Side-chain substitutions in a nanobody designed against acyl carrier protein

The target is an acyl carrier protein from Actinomycetes: MNDDVYTFLTEVLADMNYDTAAVTPETELGPNGLDMESLAIAEVSIQVEDRYGVKFEEDEAEQLALMNLGQLVEEIVKRAAAVAK

The starting nanobody, numbered sequentially along its chain, is: QVQLVESGGGLVQPGGSLRLSCAASGFTISNAVMGWYRQAPGKQRELVARFAEDIFTEYADSVKGRFTISGDNAKNTVYLQMNSLKPEDTAVYYCNAIVLGHSRSDPIGNYWGQGTQVTVSS

Predicted structure:
């Protein structure tokens, strides 16, 4: 797993006042985990774009809400690869 | 400072094999998308293979089944095993890293090695 991207995500969540003390790569963003609202998920995607230059489309929030943190790390890495020429 | 150093290139006959190595420093290869690209004279640089540990591995159609990309985290080194080599595989092979650091002092970006020549000729 990309530990640097995971660490960045946990720092973003902590800055948004989510409790990150018990999060793991299996922690879901949705109701069974962090229970993030759509605006919070959008903020994470903005922070990821600012840091790594990867984009999430406006209609992807539902897909992101179904992910756990490990899956989000994988998606960020895949998109970074696609952006690279 | 990010550094990528390729080795293992050389002259080989058609049907032969070579293993390229890319020693990385300044970042951990598990935190990057690692890849091999090649450029033949008069052609554009093209993807050969790339991977991100435990996420994906991708090959150009022209090398599928013949080439294998792999990594050794203990040596922080990426390999390209090239089998059944053909004259059209002749090129300079470049190691590439897309590094995704988390802190402001960590590298982020797209980095290239200097290249190693592979020549497949009778």
């Amino acid at each position: 797993m990309n530990d640097d991207v995971y660490t960045f995500l946990t720092e973003v969540l902590a800055d948004m006042n989510y409790d990150t003390a018990a999060v793991t790569p299996e922690t879901e963003l949705g109701p069974n985990g962090l229970d993030m609202e759509s605006l919070a998920i959008a903020e994470v995607s903005i922070q990821v774009e600012d840091r790594y230059g990867v984009k999430f489309e406006e209609d992807e929030a539902e897909q992101l809400a179904l992910m756990n943190l490990g899956q989000l790390v994988e998606e960020i890495v895949k998109r970074a690869a696609a952006v690279a020429k | 400072q990010v550094q990528l150093v390729e080795s293992g290139g050389g002259l080989v006959q058609p049907g032969g094999s070579l293993r390229l190595s890319c020693a990385a420093s300044g970042f951990t290869i598990s935190n990057a998308v690692m890849g091999w690209y090649r450029q033949a004279p008069g052609k554009q640089r093209e993807l050969v293979a790339r991977f991100a540990e435990d996420i994906f591995t991708e090959y150009a159609d022209s090398v599928k089944g013949r080439f294998t990309i792999s990594g050794d985290n203990a040596k922080n080194t990426v390999y390209l095993q090239m089998n059944s080599l053909k004259p059209e595989d002749t090129a300079v092979y470049y190691c590439n890293a897309i590094v995704l650091g988390h802190s402001r002092s960590d590298p982020i970006g797209n980095y290239w090695g200097q290249g190693t020549q592979v020549t497949v000729s009778s």

All structures and outcomes described here are computed predictions, and none has been measured in an assay.

When the binder receives I to L at position 55, G to E at position 101, D to P at position 106 and N to Y at position 110, predicted binding stays about the same. L55 exchanges target K78 for M1, and Y110 rests against target A84. Position 101 gives up its backbone hydrogen bonds to target R51 and Y52, while P106 removes a negative charge near target D4. Gains and losses may cancel, and the starting design remains the baseline, the best design so far.

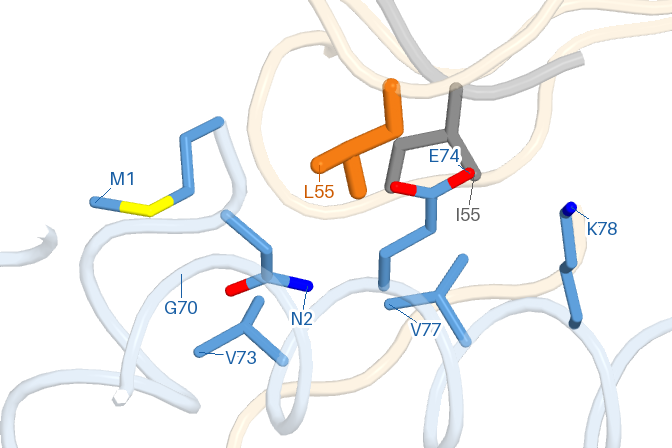
I to L at position 55, with the old side chain gray, the new one orange and target residues, including M1, E74, V77 and K78, blue. Throughout, dashed lines are the polar contacts of just the one model drawn; some don't hold up in repeat predictions, and the text doesn't count them.

The net result of N to R at position 31, R to Q at position 50 and G to F at position 101 is poorer predicted binding. In CDR1, R31 forms a salt bridge with target D4 but lacks the asparagine's hydrogen bonds to the backbone of D3 and D4. Q50 loses the hydrogen bond to target A81, and F101 those to target R51 and Y52. The new charge pair apparently cannot compensate.

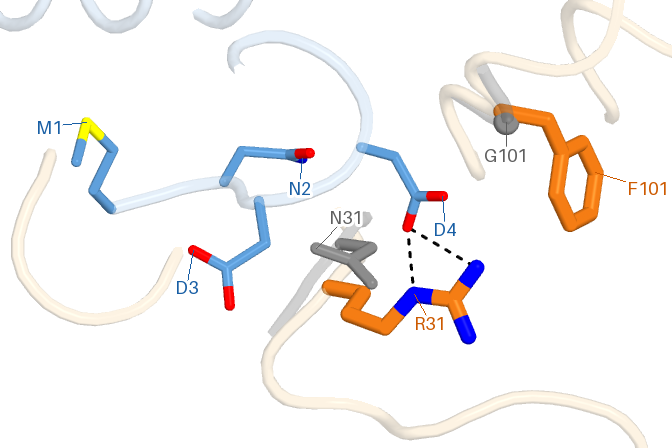
N to R at position 31 and G to F at position 101, with target M1 through D4.

The next variant combines N to Y at position 31, R to K at position 50, I to T at position 98 and L to Y at position 100: modelled binding worsens greatly. The binder cannot be placed reliably, so its new contacts are unknown. L100 normally lies among target V5, Y52, V77 and A80, a hydrophobic patch that may poorly accommodate a larger, more polar ring.

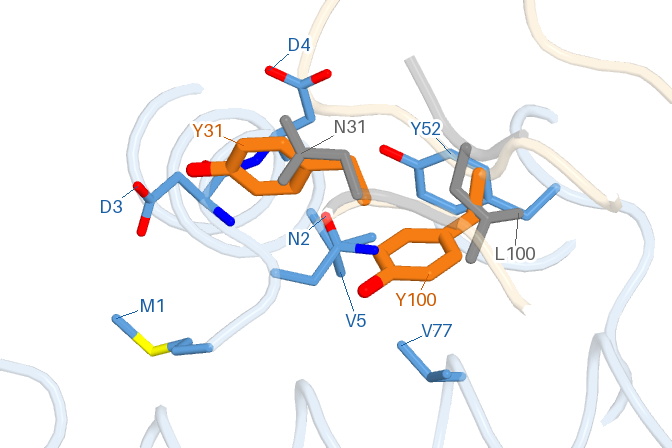
L to Y at position 100 and N to Y at position 31, overlaid on the baseline pose near target N2, D4, V5, Y52 and V77.

For S to G at position 30, N to R at position 31 and R to V at position 50, predicted affinity is much lower. R31 again trades hydrogen bonds to the target backbone for a salt bridge with D4, and the short V50 no longer reaches target A81. A small amide probably suits the start of the target's first helix better than arginine, although position 31 is not tested alone.

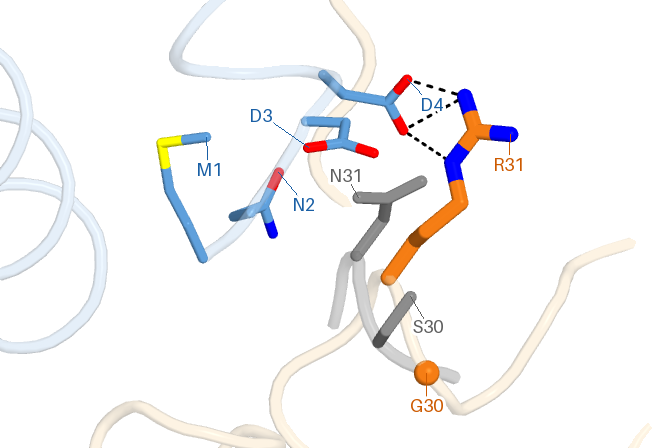
N to R at position 31 and S to G at position 30, beside target M1 through D4.

Carrying N to Y at position 31, S to R at position 103, R to G at position 104 and I to Y at position 108, the binder is expected to bind far worse than the baseline. No dependable pose emerges to show why. The original residues contact both the target's N-terminal segment and its R51 and Y52, so either region could be disturbed.

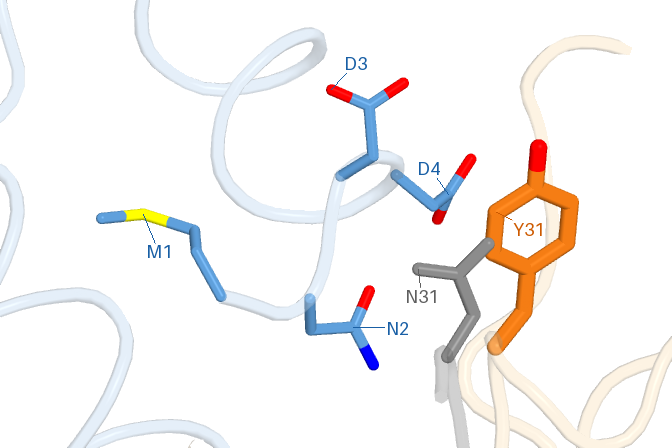
N to Y at position 31, with target M1 through D4.

If the substitutions are A to Y at position 52, F to R at position 56, G to R at position 101 and S to T at position 103, predicted binding falls sharply. The arrangement of the complex is again uncertain. In the baseline, F56 lies against target K78 and G101 bonds to target R51, so arginines here might bring like charges together.

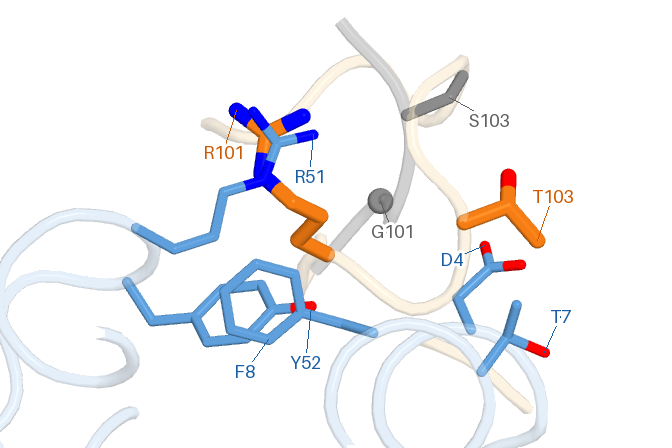
G to R at position 101 and S to T at position 103, overlaid on the baseline pose near target D4, F8, R51 and Y52.

The outcome of R to E at position 104 is improved predicted binding. Both side chains only graze target R51, so direct contacts do not explain the gain. An electrostatic reason is plausible, since a negative charge replaces a positive one near that arginine. E104 is carried forward in the new baseline.

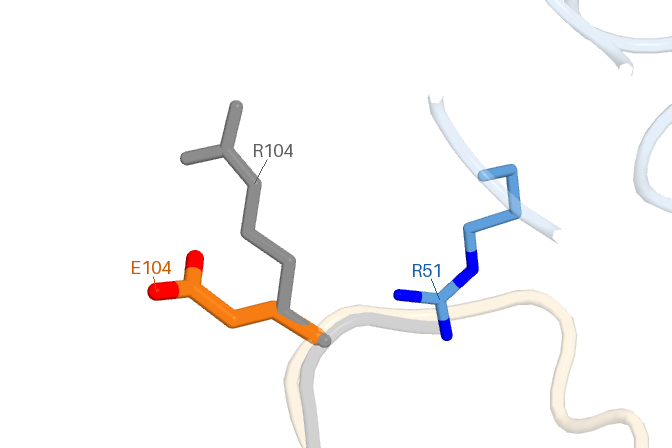
R to E at position 104, beside target R51.

Here it is I to L at position 55 that is examined, and modelled binding worsens. This CDR2 residue keeps target E74 and V77 but loses K78, while the neighbouring binder F56 shifts from target A81 to V77. The two isomers differ only in branching, which suggests an effect of shape in this background. I55 stays.

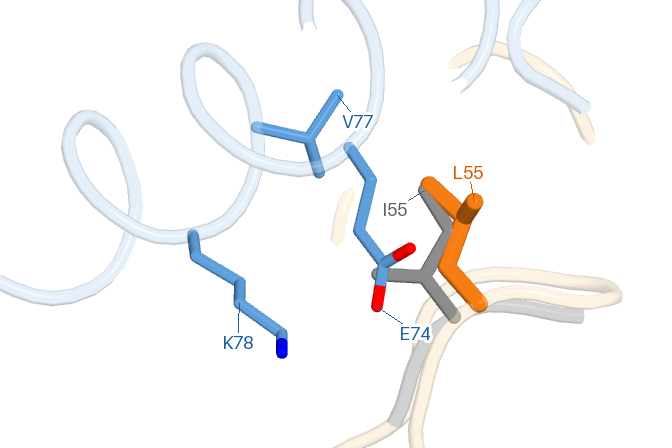
I to L at position 55, against target E74, V77 and K78.

With S to N at position 30, H to Y at position 102, P to G at position 107 and I to V at position 108, computed affinity improves. N30 hydrogen bonds to target D3 and the backbone of M1, where serine made little contact. Y102 lacks the histidine's hydrogen bond to target D4 but extends its packing along D4, T7 and F8 to E11. G107 only skims the target, and V108 keeps target Y52 while leaving R51. The credit cannot be divided, and all four enter the baseline.

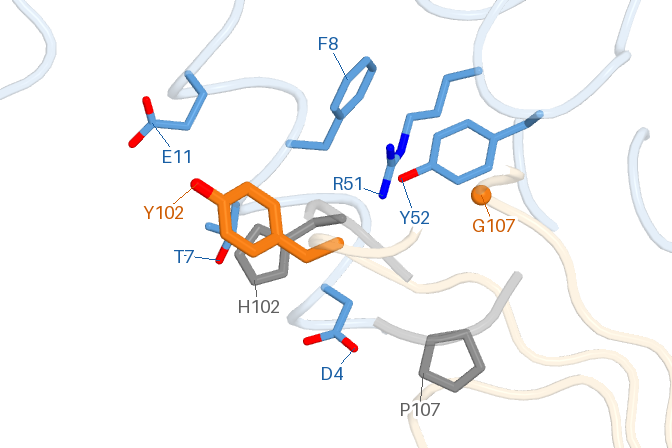
H to Y at position 102 and P to G at position 107, with target D4, T7, F8, E11, R51 and Y52.

Bearing A to S at position 32, R to E at position 50, Y to R at position 102 and G to S at position 107, the binder is predicted to bind worse than the baseline. E50 and R102 form salt bridges with target K85 and E11, respectively. However, position 102 leaves target F8, and binder N30 loses its hydrogen bonds. Exposed charge pairs may be worth less than the contacts surrendered.

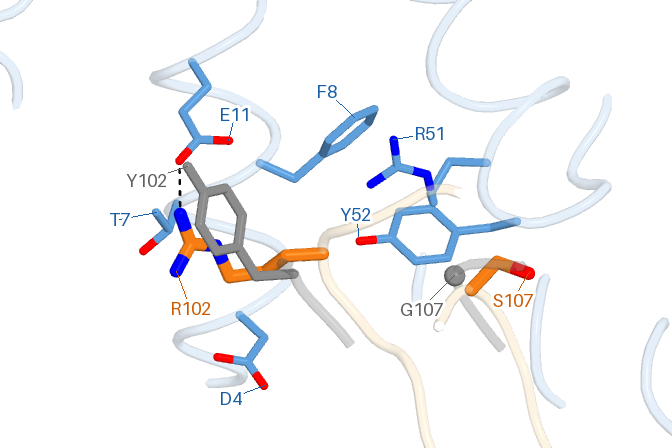
Y to R at position 102 and G to S at position 107, with target D4, T7, F8, E11 and R51.

When I to L at position 55 is made in the present baseline, predicted binding is essentially unchanged. L55 again loses target K78, and binder R50 releases target A81, but binder E53 and D54 now hydrogen bond to the backbone of target M1. These bonds may offset the losses, suggesting that the effect of leucine depends on the surrounding sequence. The substitution is not retained.

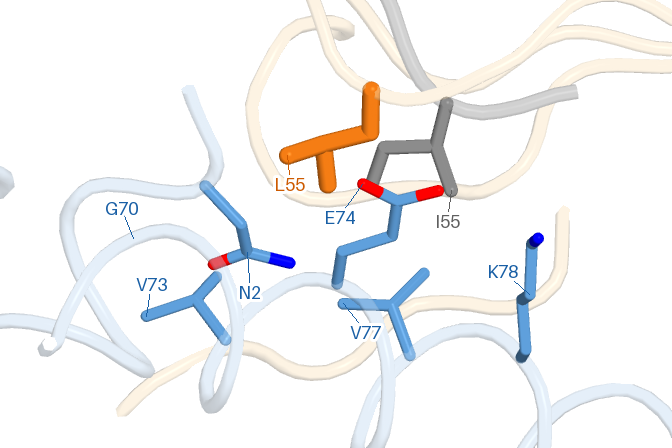
I to L at position 55, with target N2, V73, E74, V77 and K78.

Taken together, I to L at position 55, G to S at position 101 and S to P at position 103 give better predicted binding. L55 trades target K78 for M1, whose backbone bonds to that of binder E53. S101 preserves the backbone hydrogen bonds to target R51 and Y52, and P103, like the serine before it, scarcely meets R51. Serine and proline may make CDR3 less flexible, although the contacts do not establish this. The variant becomes the baseline.

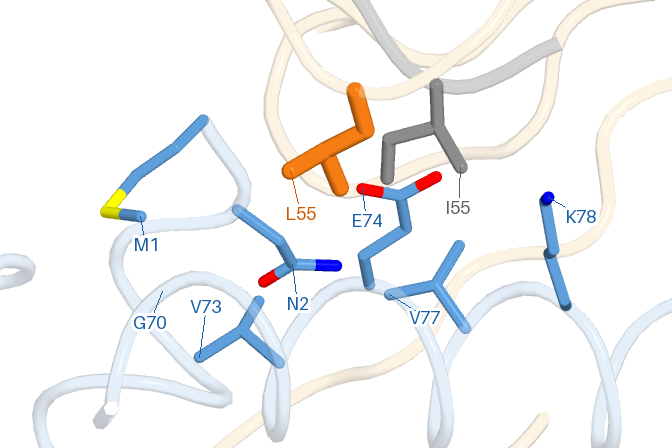
I to L at position 55, with target M1, V73, E74, V77 and K78.

The next case is N to D at position 30, I to W at position 98, L to N at position 100 and E to W at position 104: modelled binding deteriorates severely. The pose is too uncertain to interpret. Possible causes include placing a polar amide where L100 meets target V5, Y52, I76, V77 and A80, and removing the negative charge near target R51.

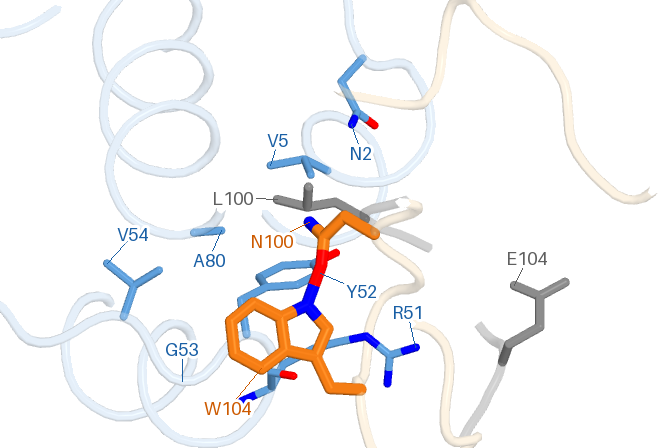
L to N at position 100 and E to W at position 104, overlaid on the baseline pose near target V5, R51, Y52 and A80.

For E to P at position 53, I to V at position 98 and Y to I at position 102, predicted affinity drops steeply. P53 keeps the backbone bond to target M1, and V98 still touches target A81 and A84. I102, by contrast, makes no lasting contact where tyrosine covered target D4, T7, F8, E11 and R51 and hydrogen bonded to E11. Loss of the tyrosine is a likely cause, though it is not isolated.

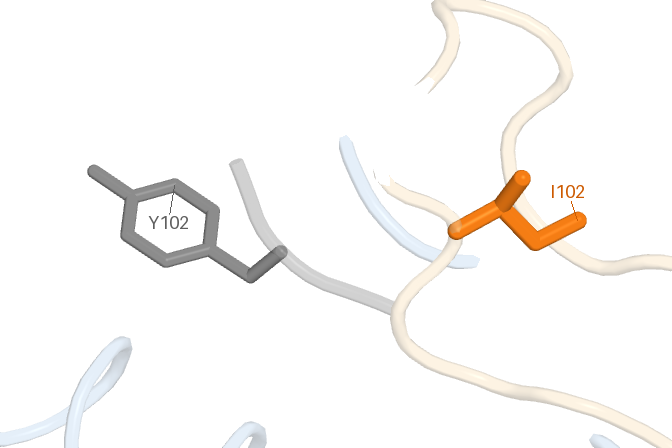
Y to I at position 102, with the baseline binder overlaid on the variant's pose and no target residue near enough to draw.

Carrying N to R at position 30, N to I at position 31 and G to L at position 107, the binder is expected to bind far more weakly than the baseline. R30 replaces its predecessor's hydrogen bonds with a salt bridge to target D3. I31, whose side chain cannot hydrogen bond, merely brushes target D4, and L107 finds no stable partner. This is consistent with the target's N-terminus preferring short polar side chains.

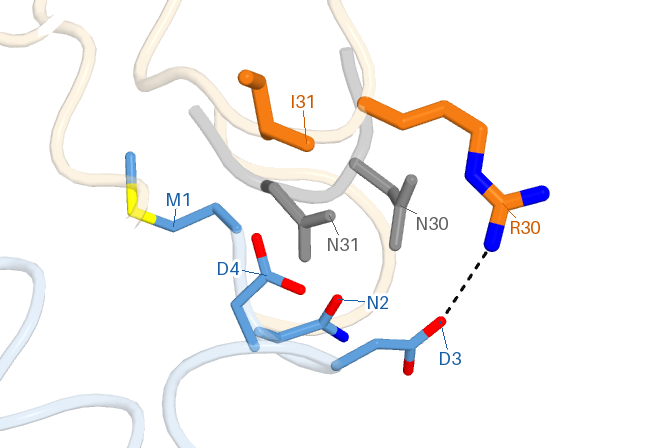
N to I at position 31 and N to R at position 30, beside target M1 through D4.

If the binder takes L to Y at position 100, S to G at position 101, Y to F at position 102 and V to P at position 108, predicted binding falls greatly. Y100 reaches target D3 but leaves I76 and A80, G101 loses the backbone hydrogen bonds, and F102 disengages. P108 moves from target Y52 toward the target's C-terminus. CDR3 appears to rearrange, so the result says little about phenylalanine alone.

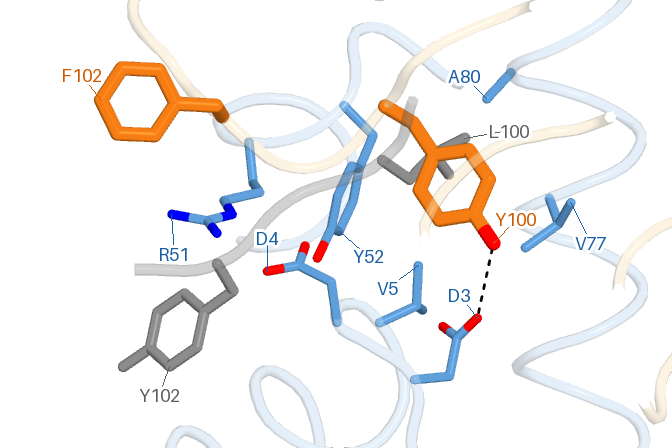
L to Y at position 100 and Y to F at position 102, with target D3, D4, V5, Y52, V77 and A80.

The combined effect of N to G at position 31, R to T at position 50, A to P at position 52 and Y to Q at position 102 is much poorer predicted binding. G31 retains only its backbone bond to target N2, and Q102 abandons the target's first helix. T50 and P52 lose already marginal contacts, while binder L55 and F56 leave target V77. The damage is probably spread across the loops.

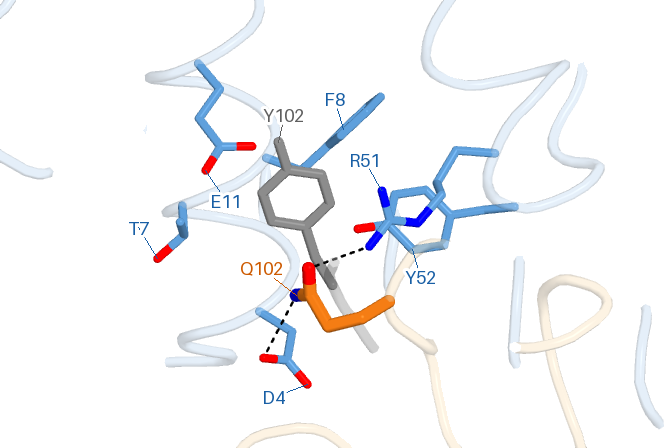
Y to Q at position 102, with target D4, T7, F8, E11 and R51.

Next come A to G at position 32, S to T at position 101 and P to V at position 103, and modelled binding worsens greatly. The contacts do not account for so large a change: T101 keeps the backbone bonds to target R51 and Y52, and positions 32 and 103 hardly engage the target before or after. Altered conformational preferences in the loops are one possibility.

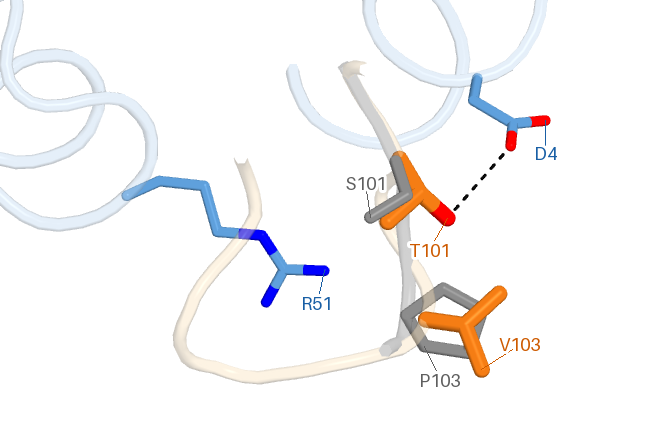
S to T at position 101 and P to V at position 103, near target D4 and R51.

With N to S at position 30, S to G at position 101 and V to I at position 108, computed affinity declines. Each substitution restores a starting residue. I108 adds contact with target A80, but S30 loses the hydrogen bonds to target M1 and D3, and G101 those to target R51 and Y52. The extra packing seems insufficient to replace them, and the baseline stands.

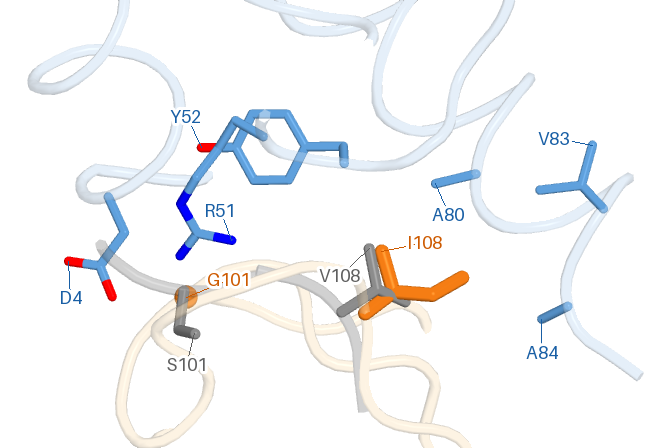
V to I at position 108 and S to G at position 101, with target D4, R51, Y52 and A80.

The best design overall differs from the start by N30, L55, S101, Y102, P103, E104, G107 and V108, has a confidently modelled interface, and is predicted to bind far better: QVQLVESGGGLVQPGGSLRLSCAASGFTINNAVMGWYRQAPGKQRELVARFAEDLFTEYADSVKGRFTISGDNAKNTVYLQMNSLKPEDTAVYYCNAIVLSYPESDGVGNYWGQGTQVTVSS

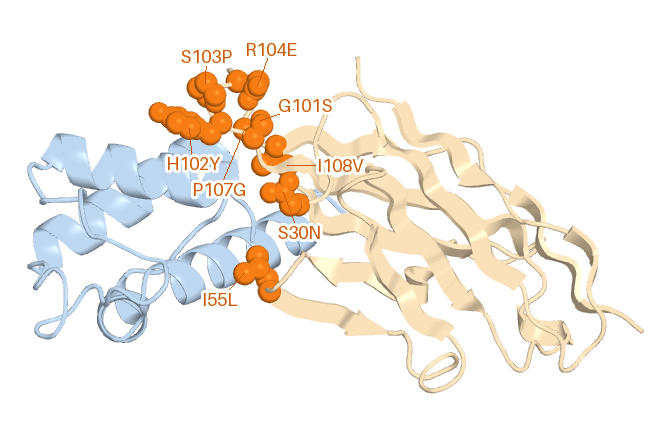
The whole final complex, with the target pale blue, the binder pale orange and side chains that differ from the start as orange spheres.

The predictions favor a binder with a hydrophobic centre bordered by hydrogen bonds. Leucine at binder position 100 fits the patch formed by target V5, Y52, I76, V77 and A80, while binder V33, L55, F56 and I98 line the target's C-terminal helix. Asparagines at positions 30 and 31 engage the target's N-terminal residues, largely through the target backbone. Tyrosine at position 102 lies along the target's first helix and bonds to its E11. Near target R51 and Y52, the favored combination is a small serine at position 101 bonding through its backbone, proline at 103, valine at 108 and glutamate in place of arginine at 104. Only that charge reversal is shown to help by itself, and leucine at 55 is neutral or harmful when introduced alone.

The predictions disfavor replacing binder N31, placing tyrosine or asparagine at position 100, exchanging Y102 for arginine, isoleucine or glutamine, and giving up hydrogen bonds or packing for salt bridges. Variants that replace binder R50 also fare worse, although it scarcely contacts the target in the best design. Because these observations come from combined substitutions, they support preserving the arrangement as a whole more firmly than they assign a cost to any one residue.